# Fitting a nanobody to a thioesterase domain-containing protein

How does a binder grip a surface where acidic side chains and exposed backbone lie beside leucines and prolines? Polar groups need partners to replace the water they lose, while nonpolar groups need a matching shape. That is the problem posed by the loops and helices of this site on our target, a thioesterase domain-containing protein.

Target sequence: MIFPPDLSLDSLNQMGKNTMTDFLDIRFTQIGEDFLEATMPVTDKTKQPLGLLHGGANVVLAETLGSVAATLTVDTSRQHCVGLEINANHLKSVRDGLVRGVTKPIHLGKKTQVWEIKIYNGHDELTCISRITMAIIDKK

Starting nanobody: DVQLQASGGGSVQAGGSLRLSCVASQNLSPNWVVGWYRQVPGSQRERVALIFMGYPDYAGSVEGRFTISRDNAKNSIYLQMNNLKPEDSAVYYCRAARRGAYWGQGTQVTVSS

Structure prediction before any mutation:
Amino acid sequence: MIFPPDLSLDSLNQMGKNTMTDFLDIRFTQIGEDFLEATMPVTDKTKQPLGLLHGGANVVLAETLGSVAATLTVDTSRQHCVGLEINANHLKSVRDGLVRGVTKPIHLGKKTQVWEIKIYNGHDELTCISRITMAIIDKK
Amino acid sequence: DVQLQASGGGSVQAGGSLRLSCVASQNLSPNWVVGWYRQVPGSQRERVALIFMGYPDYAGSVEGRFTISRDNAKNSIYLQMNNLKPEDSAVYYCRAARRGAYWGQGTQVTVSS
Repeated sequence: MIFPPDLSLDSLNQMGKNTMTDFLDIRFTQIGEDFLEATMPVTDKTKQPLGLLHGGANVVLAETLGSVAATLTVDTSRQHCVGLEINANHLKSVRDGLVRGVTKPIHLGKKTQVWEIKIYNGHDELTCISRITMAIIDKK
Repeated sequence: DVQLQASGGGSVQAGGSLRLSCVASQNLSPNWVVGWYRQVPGSQRERVALIFMGYPDYAGSVEGRFTISRDNAKNSIYLQMNNLKPEDSAVYYCRAARRGAYWGQGTQVTVSS
């Protein structure tokens, strides 16, 4: 298990209070052995001008999942994680409901980590595929 | 390995207060999940209060009465227990987890009516 045992969803979601995560109503819904899951609603906060889920909102969900997952895997007294690069392919439009994102590790290196994020609609259809590279930086 | 030393248990009348302390043998970063479980004879250990990155998570039966905190400079985890009830009587164990998990020895709390 690459995440702390006993970590609760309540504690994890409280971490996002009064941030962009909370503003977009992103909620962590599952902590697996090697994955995190979160949802994001399609609302006025996350829609683009034509009423579809904004591609950038998908990227915020993906960034949030990858960044939190990386932070859980390091000793934060000695290191911190920063996003270096994120990419995304938006494969299917979404008009309403929730999307569900799942992040899994591709590479857990000493200086970099790469996380995959898959985002699904309410019918479990893939709507976005993303990868984020996290830089692992030593604290002085 | 992380060693955890729990203390502060004792006997108190209902409505009273106790403060439990747990000292870790090494510095634990904020992304450790740390806190307290309790056990009565014949039952499994149950979560009381945990803290992660400064964000606490309480069992419903203790919310509003118990407060968990950390002092990173002293490698210590505290449980302030107020308005104690007889059903809070148990052996209290501190626990710290990040990749592995570690338990302290128990400290007995006894609340008499």

Every structure and outcome here is computed rather than measured. Numbering is sequential along each chain and follows no antibody scheme. Each step makes one swap in the parent, the best design so far, and CDR1, CDR2 and CDR3 are the nanobody's binding loops.

## CDR1 and CDR3 against the target's loops

Q: What is the verdict on R to L at position 98, in CDR3?

A: Detrimental, by prediction, so the parent stays. Arginine only grazes the target around F3 to P5 and T73 to D75. Leucine settles against D75, while the binder's S29 loses its packing there. New hydrogen bonds appear elsewhere, so the contacts do not fully explain the loss.

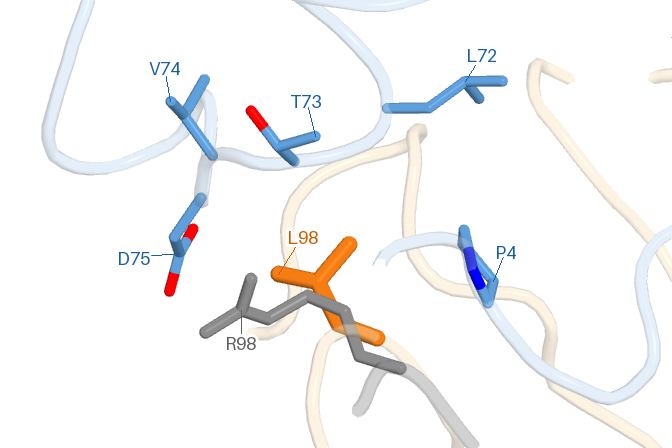
R to L at position 98 near target P4 and L72 to D75, with the old side chain gray, the new one orange and the target's residues blue. The close-ups each come from a single predicted structure, whose polar contacts are dashed; only those that persist from model to model count as bonds in the text.

Q: Does S to R at position 29, in CDR1, leave binding better or worse than the parent's?

A: Far worse, as modelled. Serine hydrogen-bonds to target D75 and nestles against D75, T76 and S77. Arginine might seem a natural partner for an aspartate, but the complex can no longer be placed reliably. Perhaps this loop leaves too little room for it.

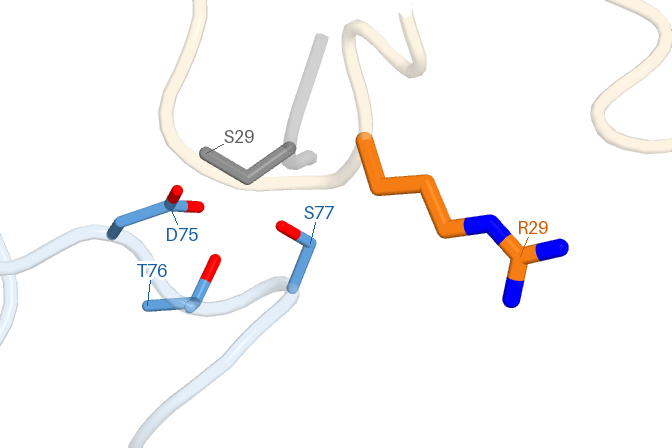
S to R at position 29, beside target D75, T76 and S77.

Q: Is complex formation favoured or disfavoured by V to Y at position 33, in CDR1?

A: Strongly disfavoured in the prediction. Valine rests against target P4, D6 and L7. With tyrosine, no trustworthy arrangement emerges, which suggests that the large ring overfills the space.

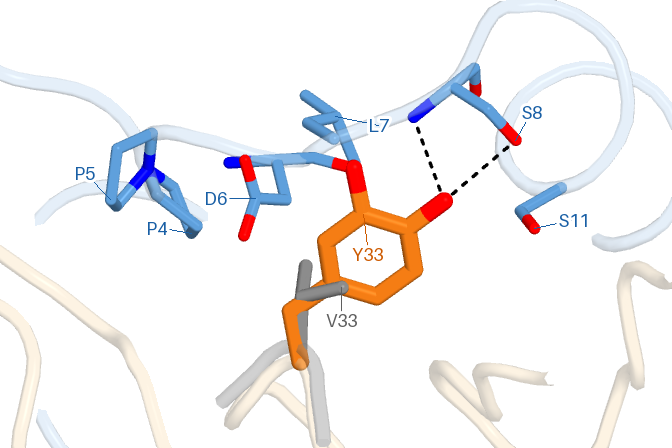
V to Y at position 33, with target P4 to S8 and S11.

Q: What is the likely effect of R to F at position 98?

A: A predicted gain in binding, and this design becomes the parent. Where arginine skims the surface, phenylalanine lies against target P4, T73 and V74. Its broad ring plausibly bridges these separate stretches of chain, which leucine does not do.

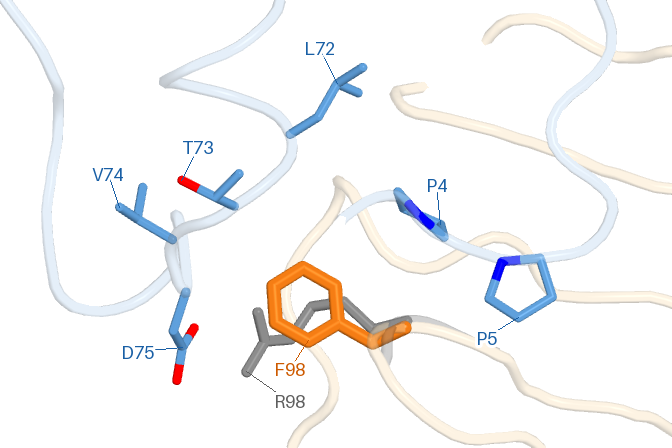
R to F at position 98, with target P4, P5 and L72 to D75.

## CDR2 along the target's helices

Q: Is Y to N at position 55, in CDR2, affinity-enhancing, affinity-reducing or affinity-neutral?

A: Affinity-reducing, as computed. Asparagine keeps the backbone hydrogen bond to target S11 and still touches S11 and Q14, but loses M15. A small polar amide seems a poor replacement for an aromatic ring against methionine.

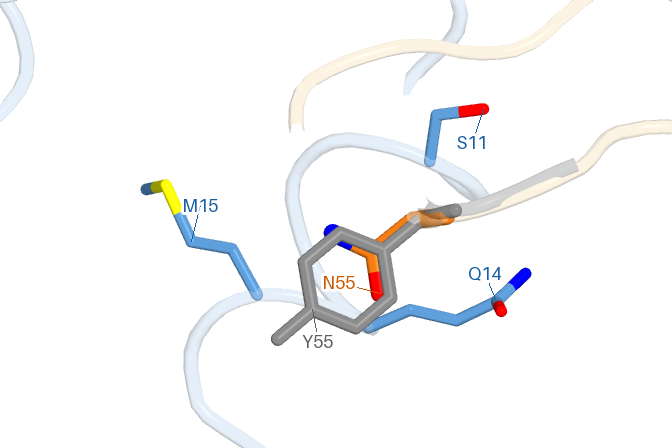
Y to N at position 55, beside target S11, Q14 and M15.

Q: What is the verdict on F to Y at position 52, also in CDR2?

A: Predicted to be detrimental. Phenylalanine occupies a mostly nonpolar patch formed by target L7, S11, L12 and L72. Tyrosine trades L12 for M15, which the binder's M53 now touches too, and the binder's N31 loses its hydrogen bond to target T76. The added hydroxyl may be costly to bury among leucines.

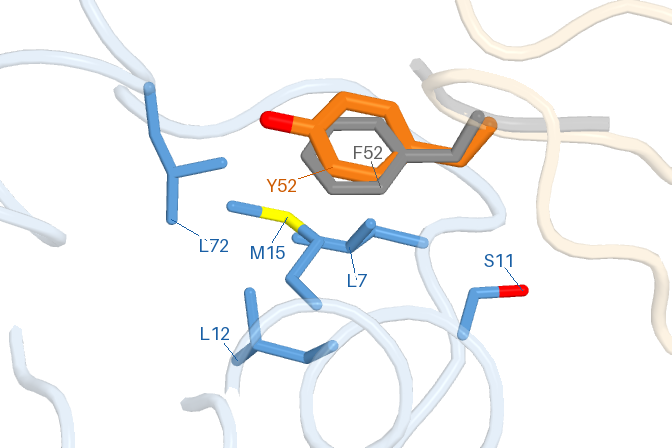
F to Y at position 52, among target L7, S11, L12, M15 and L72.

Q: With D to S at position 57, further along CDR2, is binding better or worse?

A: Worse, the prediction says. Aspartate hydrogen-bonds to target S8 but sits near another negative charge, target D10. Serine keeps the bond and removes the apparent repulsion, so the contacts leave this loss unexplained.

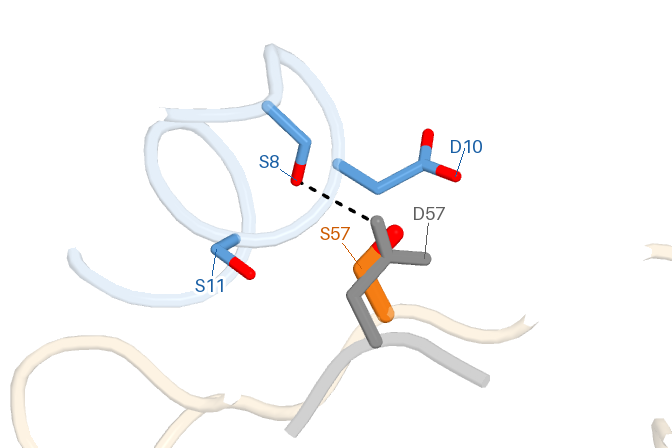
D to S at position 57, near target S8, D10 and S11.

Q: Does Y to T at position 55 favour or disfavour the complex?

A: It is computed to disfavour it heavily. Threonine retains only the contact with target Q14, giving up M15 and both the packing and backbone hydrogen bond at S11. The binder's P56 also loses its backbone bond to Q14, although its M53 reaches M15. Asparagine preserves those backbone bonds, which may be why it costs less.

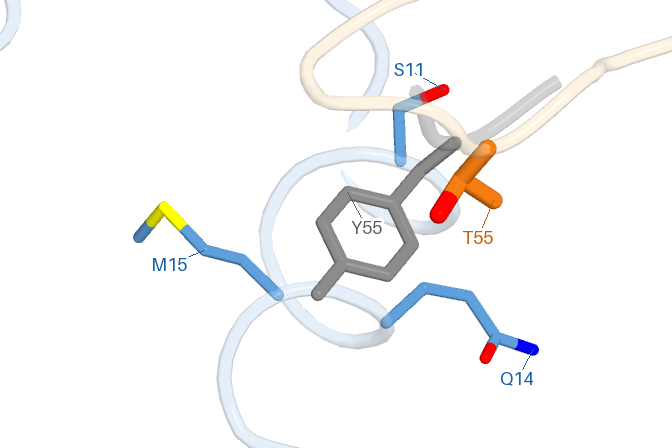
Y to T at position 55, beside target S11, Q14 and M15.

## The T73 to S77 stretch and the leucine patch

Q: What should we expect from S to T at position 29?

A: A large loss in predicted binding. Threonine still touches target T76 and S77, but both the hydrogen bond and the packing with D75 disappear. A new contact between binder M53 and target M15 does not compensate. The extra methyl group may keep the hydroxyl from aiming at the aspartate.

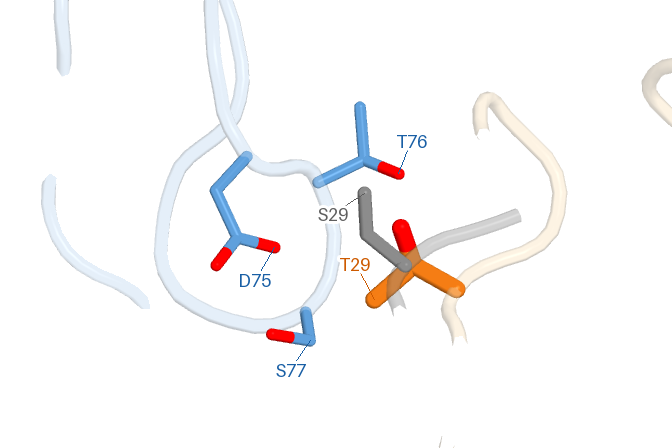
S to T at position 29, beside target D75, T76 and S77.

Q: How would you categorise F to M at position 98?

A: Sharply affinity-reducing in the model. Methionine holds target V74 but lets go of P4 and T73. Across the interface, binder Y55 loses its packing with target S11 and binder P56 its bond to target Q14, despite new contacts from the binder's S29 and M53. A flexible nonpolar chain apparently cannot stand in for the ring.

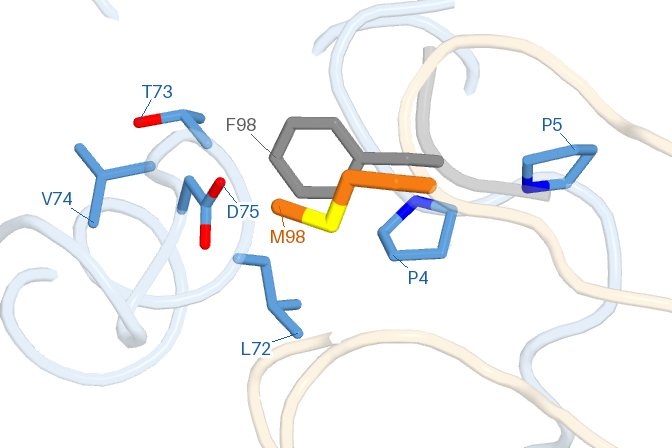
F to M at position 98, with target P4, P5 and L72 to D75.

Q: What is the verdict on F to W at position 52?

A: Beneficial, by prediction, so W52 joins F98 in the new parent. Tryptophan keeps target L7, S11, L12 and L72 and adds M15. Its larger ring system seems to span the patch, whereas tyrosine reaches M15 at the expense of L12. The binder's S29 packing and N31 hydrogen bond with target T76 are lost. Tyrosine loses that same bond, so the bond alone probably does not decide either outcome.

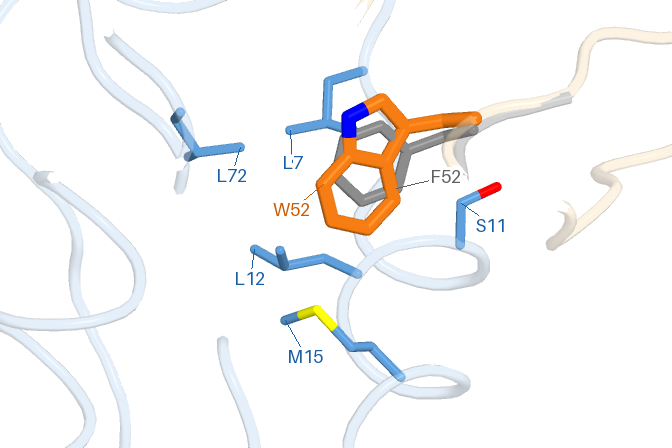
F to W at position 52, among target L7, S11, L12, M15 and L72.

## Around the target's D6

Q: Does R to V at position 95, at the base of CDR3, leave binding better or worse?

A: Worse, as modelled. Arginine lies against target D6 and forms a salt bridge with it. Valine, short and uncharged, makes no lasting contact with the target, and the binder's V33 also loses touch with D6. The likely cost is an aspartate left without its positive partner.

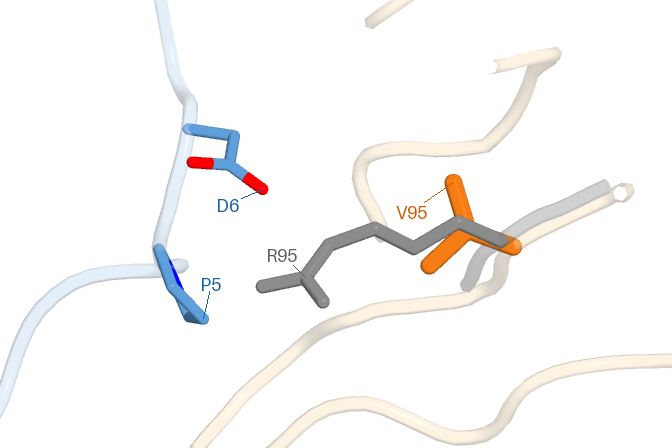
R to V at position 95, near target P5 and D6.

Q: Is complex formation favoured or disfavoured by V to G at position 33?

A: Strongly disfavoured in the prediction. In this parent, valine sits against target D6 and L7. With glycine, the binder's placement is too uncertain to read contacts from. Removing the side chain may leave a gap or loosen the backbone.

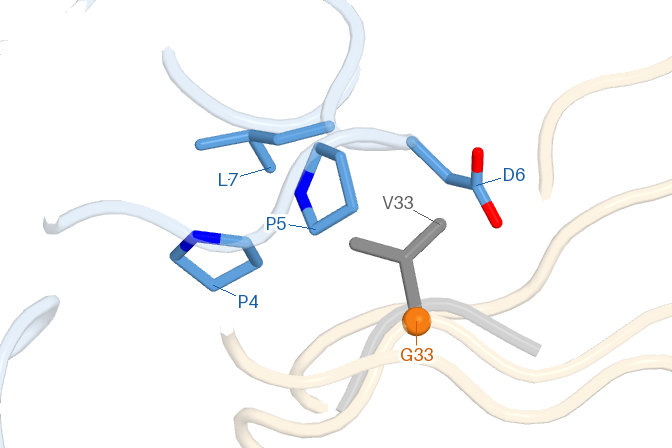
V to G at position 33, with target P4, P5, D6 and L7.

## The target's T73 and its P4 to S8 loop

Q: What is the likely effect of R to K at position 99, in CDR3?

A: No real change in predicted binding, and the parent keeps arginine. Lysine makes the same kind of hydrogen bond to the backbone of target T73, so either long, positive residue appears to serve. Elsewhere, binder D57 loses its bond to target S8 with no evident net cost.

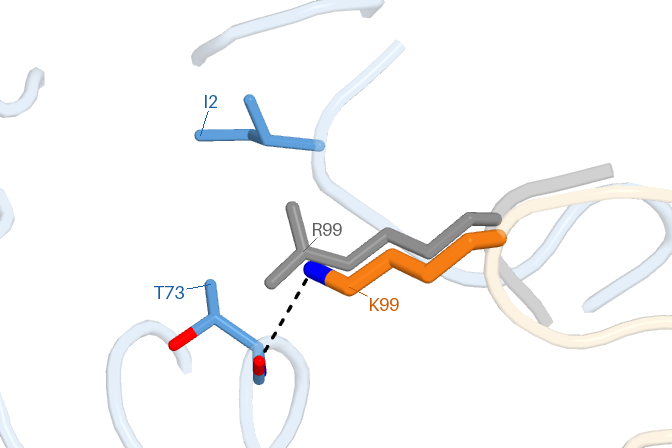
R to K at position 99, near target I2 and T73.

Q: Which category fits F to E at position 98: enhancing, reducing or neutral?

A: Affinity-reducing, as computed. The parent's ring rests on target P4 and V74, whereas glutamate only brushes F3 to P5 and V74. The binder's S29 also loses its hydrogen bond to target D75. A carboxylate probably suits this nonpolar spot poorly, though it is unclear why methionine costs its own parent more.

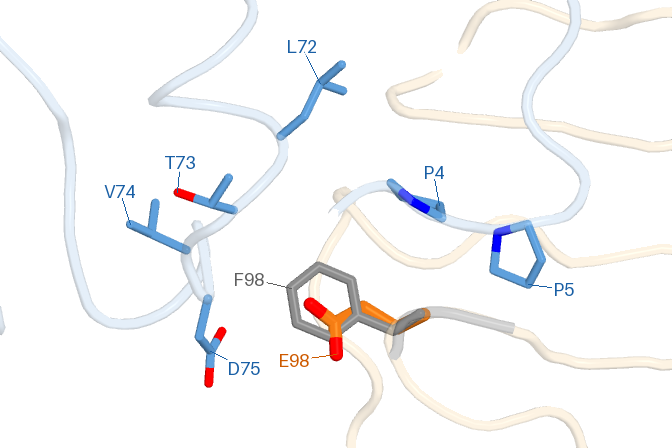
F to E at position 98, with target P4, P5 and L72 to D75.

Q: What is the verdict on V to T at position 33?

A: Predicted to be severely detrimental. Threonine has nearly valine's shape, with a hydroxyl in place of a methyl. It keeps target D6 but loses L7, and the binder's framework residue Y37 loses its hydrogen bond to D6. Taken with tyrosine and glycine, this suggests that both size and nonpolar character matter here.

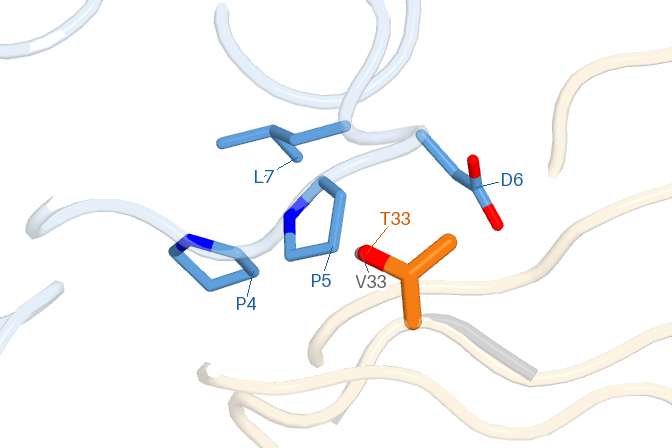
V to T at position 33, with target P4, P5, D6 and L7.

Q: Does D to I at position 57 leave binding better or worse than the parent's?

A: Far worse, by prediction. Isoleucine still touches target S8 but cannot hydrogen-bond to it, while binder S29 regains contact with target T76. A greasy side chain may be ill suited to this polar spot. The missing bond cannot be the whole story, since serine keeps it and still falls behind, and the swap at position 99 loses it harmlessly.

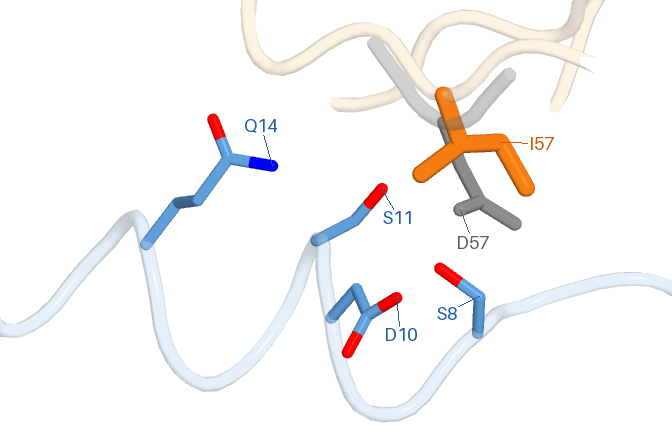
D to I at position 57, near target S8, D10, S11 and Q14.

## The whole interface

The best design carries two swaps, R to F at position 98 and F to W at position 52. It is predicted to bind far better than the starting nanobody, although confidence in its modelled interface is only moderate.

Final nanobody: DVQLQASGGGSVQAGGSLRLSCVASQNLSPNWVVGWYRQVPGSQRERVALIWMGYPDYAGSVEGRFTISRDNAKNSIYLQMNNLKPEDSAVYYCRAAFRGAYWGQGTQVTVSS

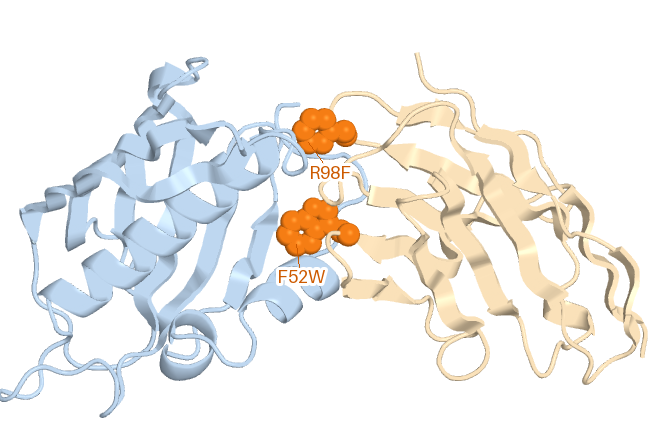
The final complex, with the target pale blue, the binder pale orange and the changed side chains, W52 and F98, as orange spheres.

So what does this target want from a binder? The predictions favour aromatic rings on its nonpolar patches: tryptophan at 52 across the target's leucines and M15, phenylalanine at 98 against target P4 and V74, and tyrosine at 55 along target S11, Q14 and M15. They also favour compact residues against the target's loops, with serine at 29 bonding to D75 and valine at 33 resting on D6 and L7.

Among charged residues, they favour arginine at 95 to pair with target D6, arginine or lysine at 99 for the backbone of target T73, and aspartate at 57 despite the like charge nearby.

They argue against enlarging position 29, changing the size or polarity of 33, shrinking 55, putting tyrosine at 52, making 57 or 95 nonpolar, or replacing the ring at 98 with a flexible or charged chain. At positions 29 and 33, even a swap as modest as threonine carries a large predicted cost.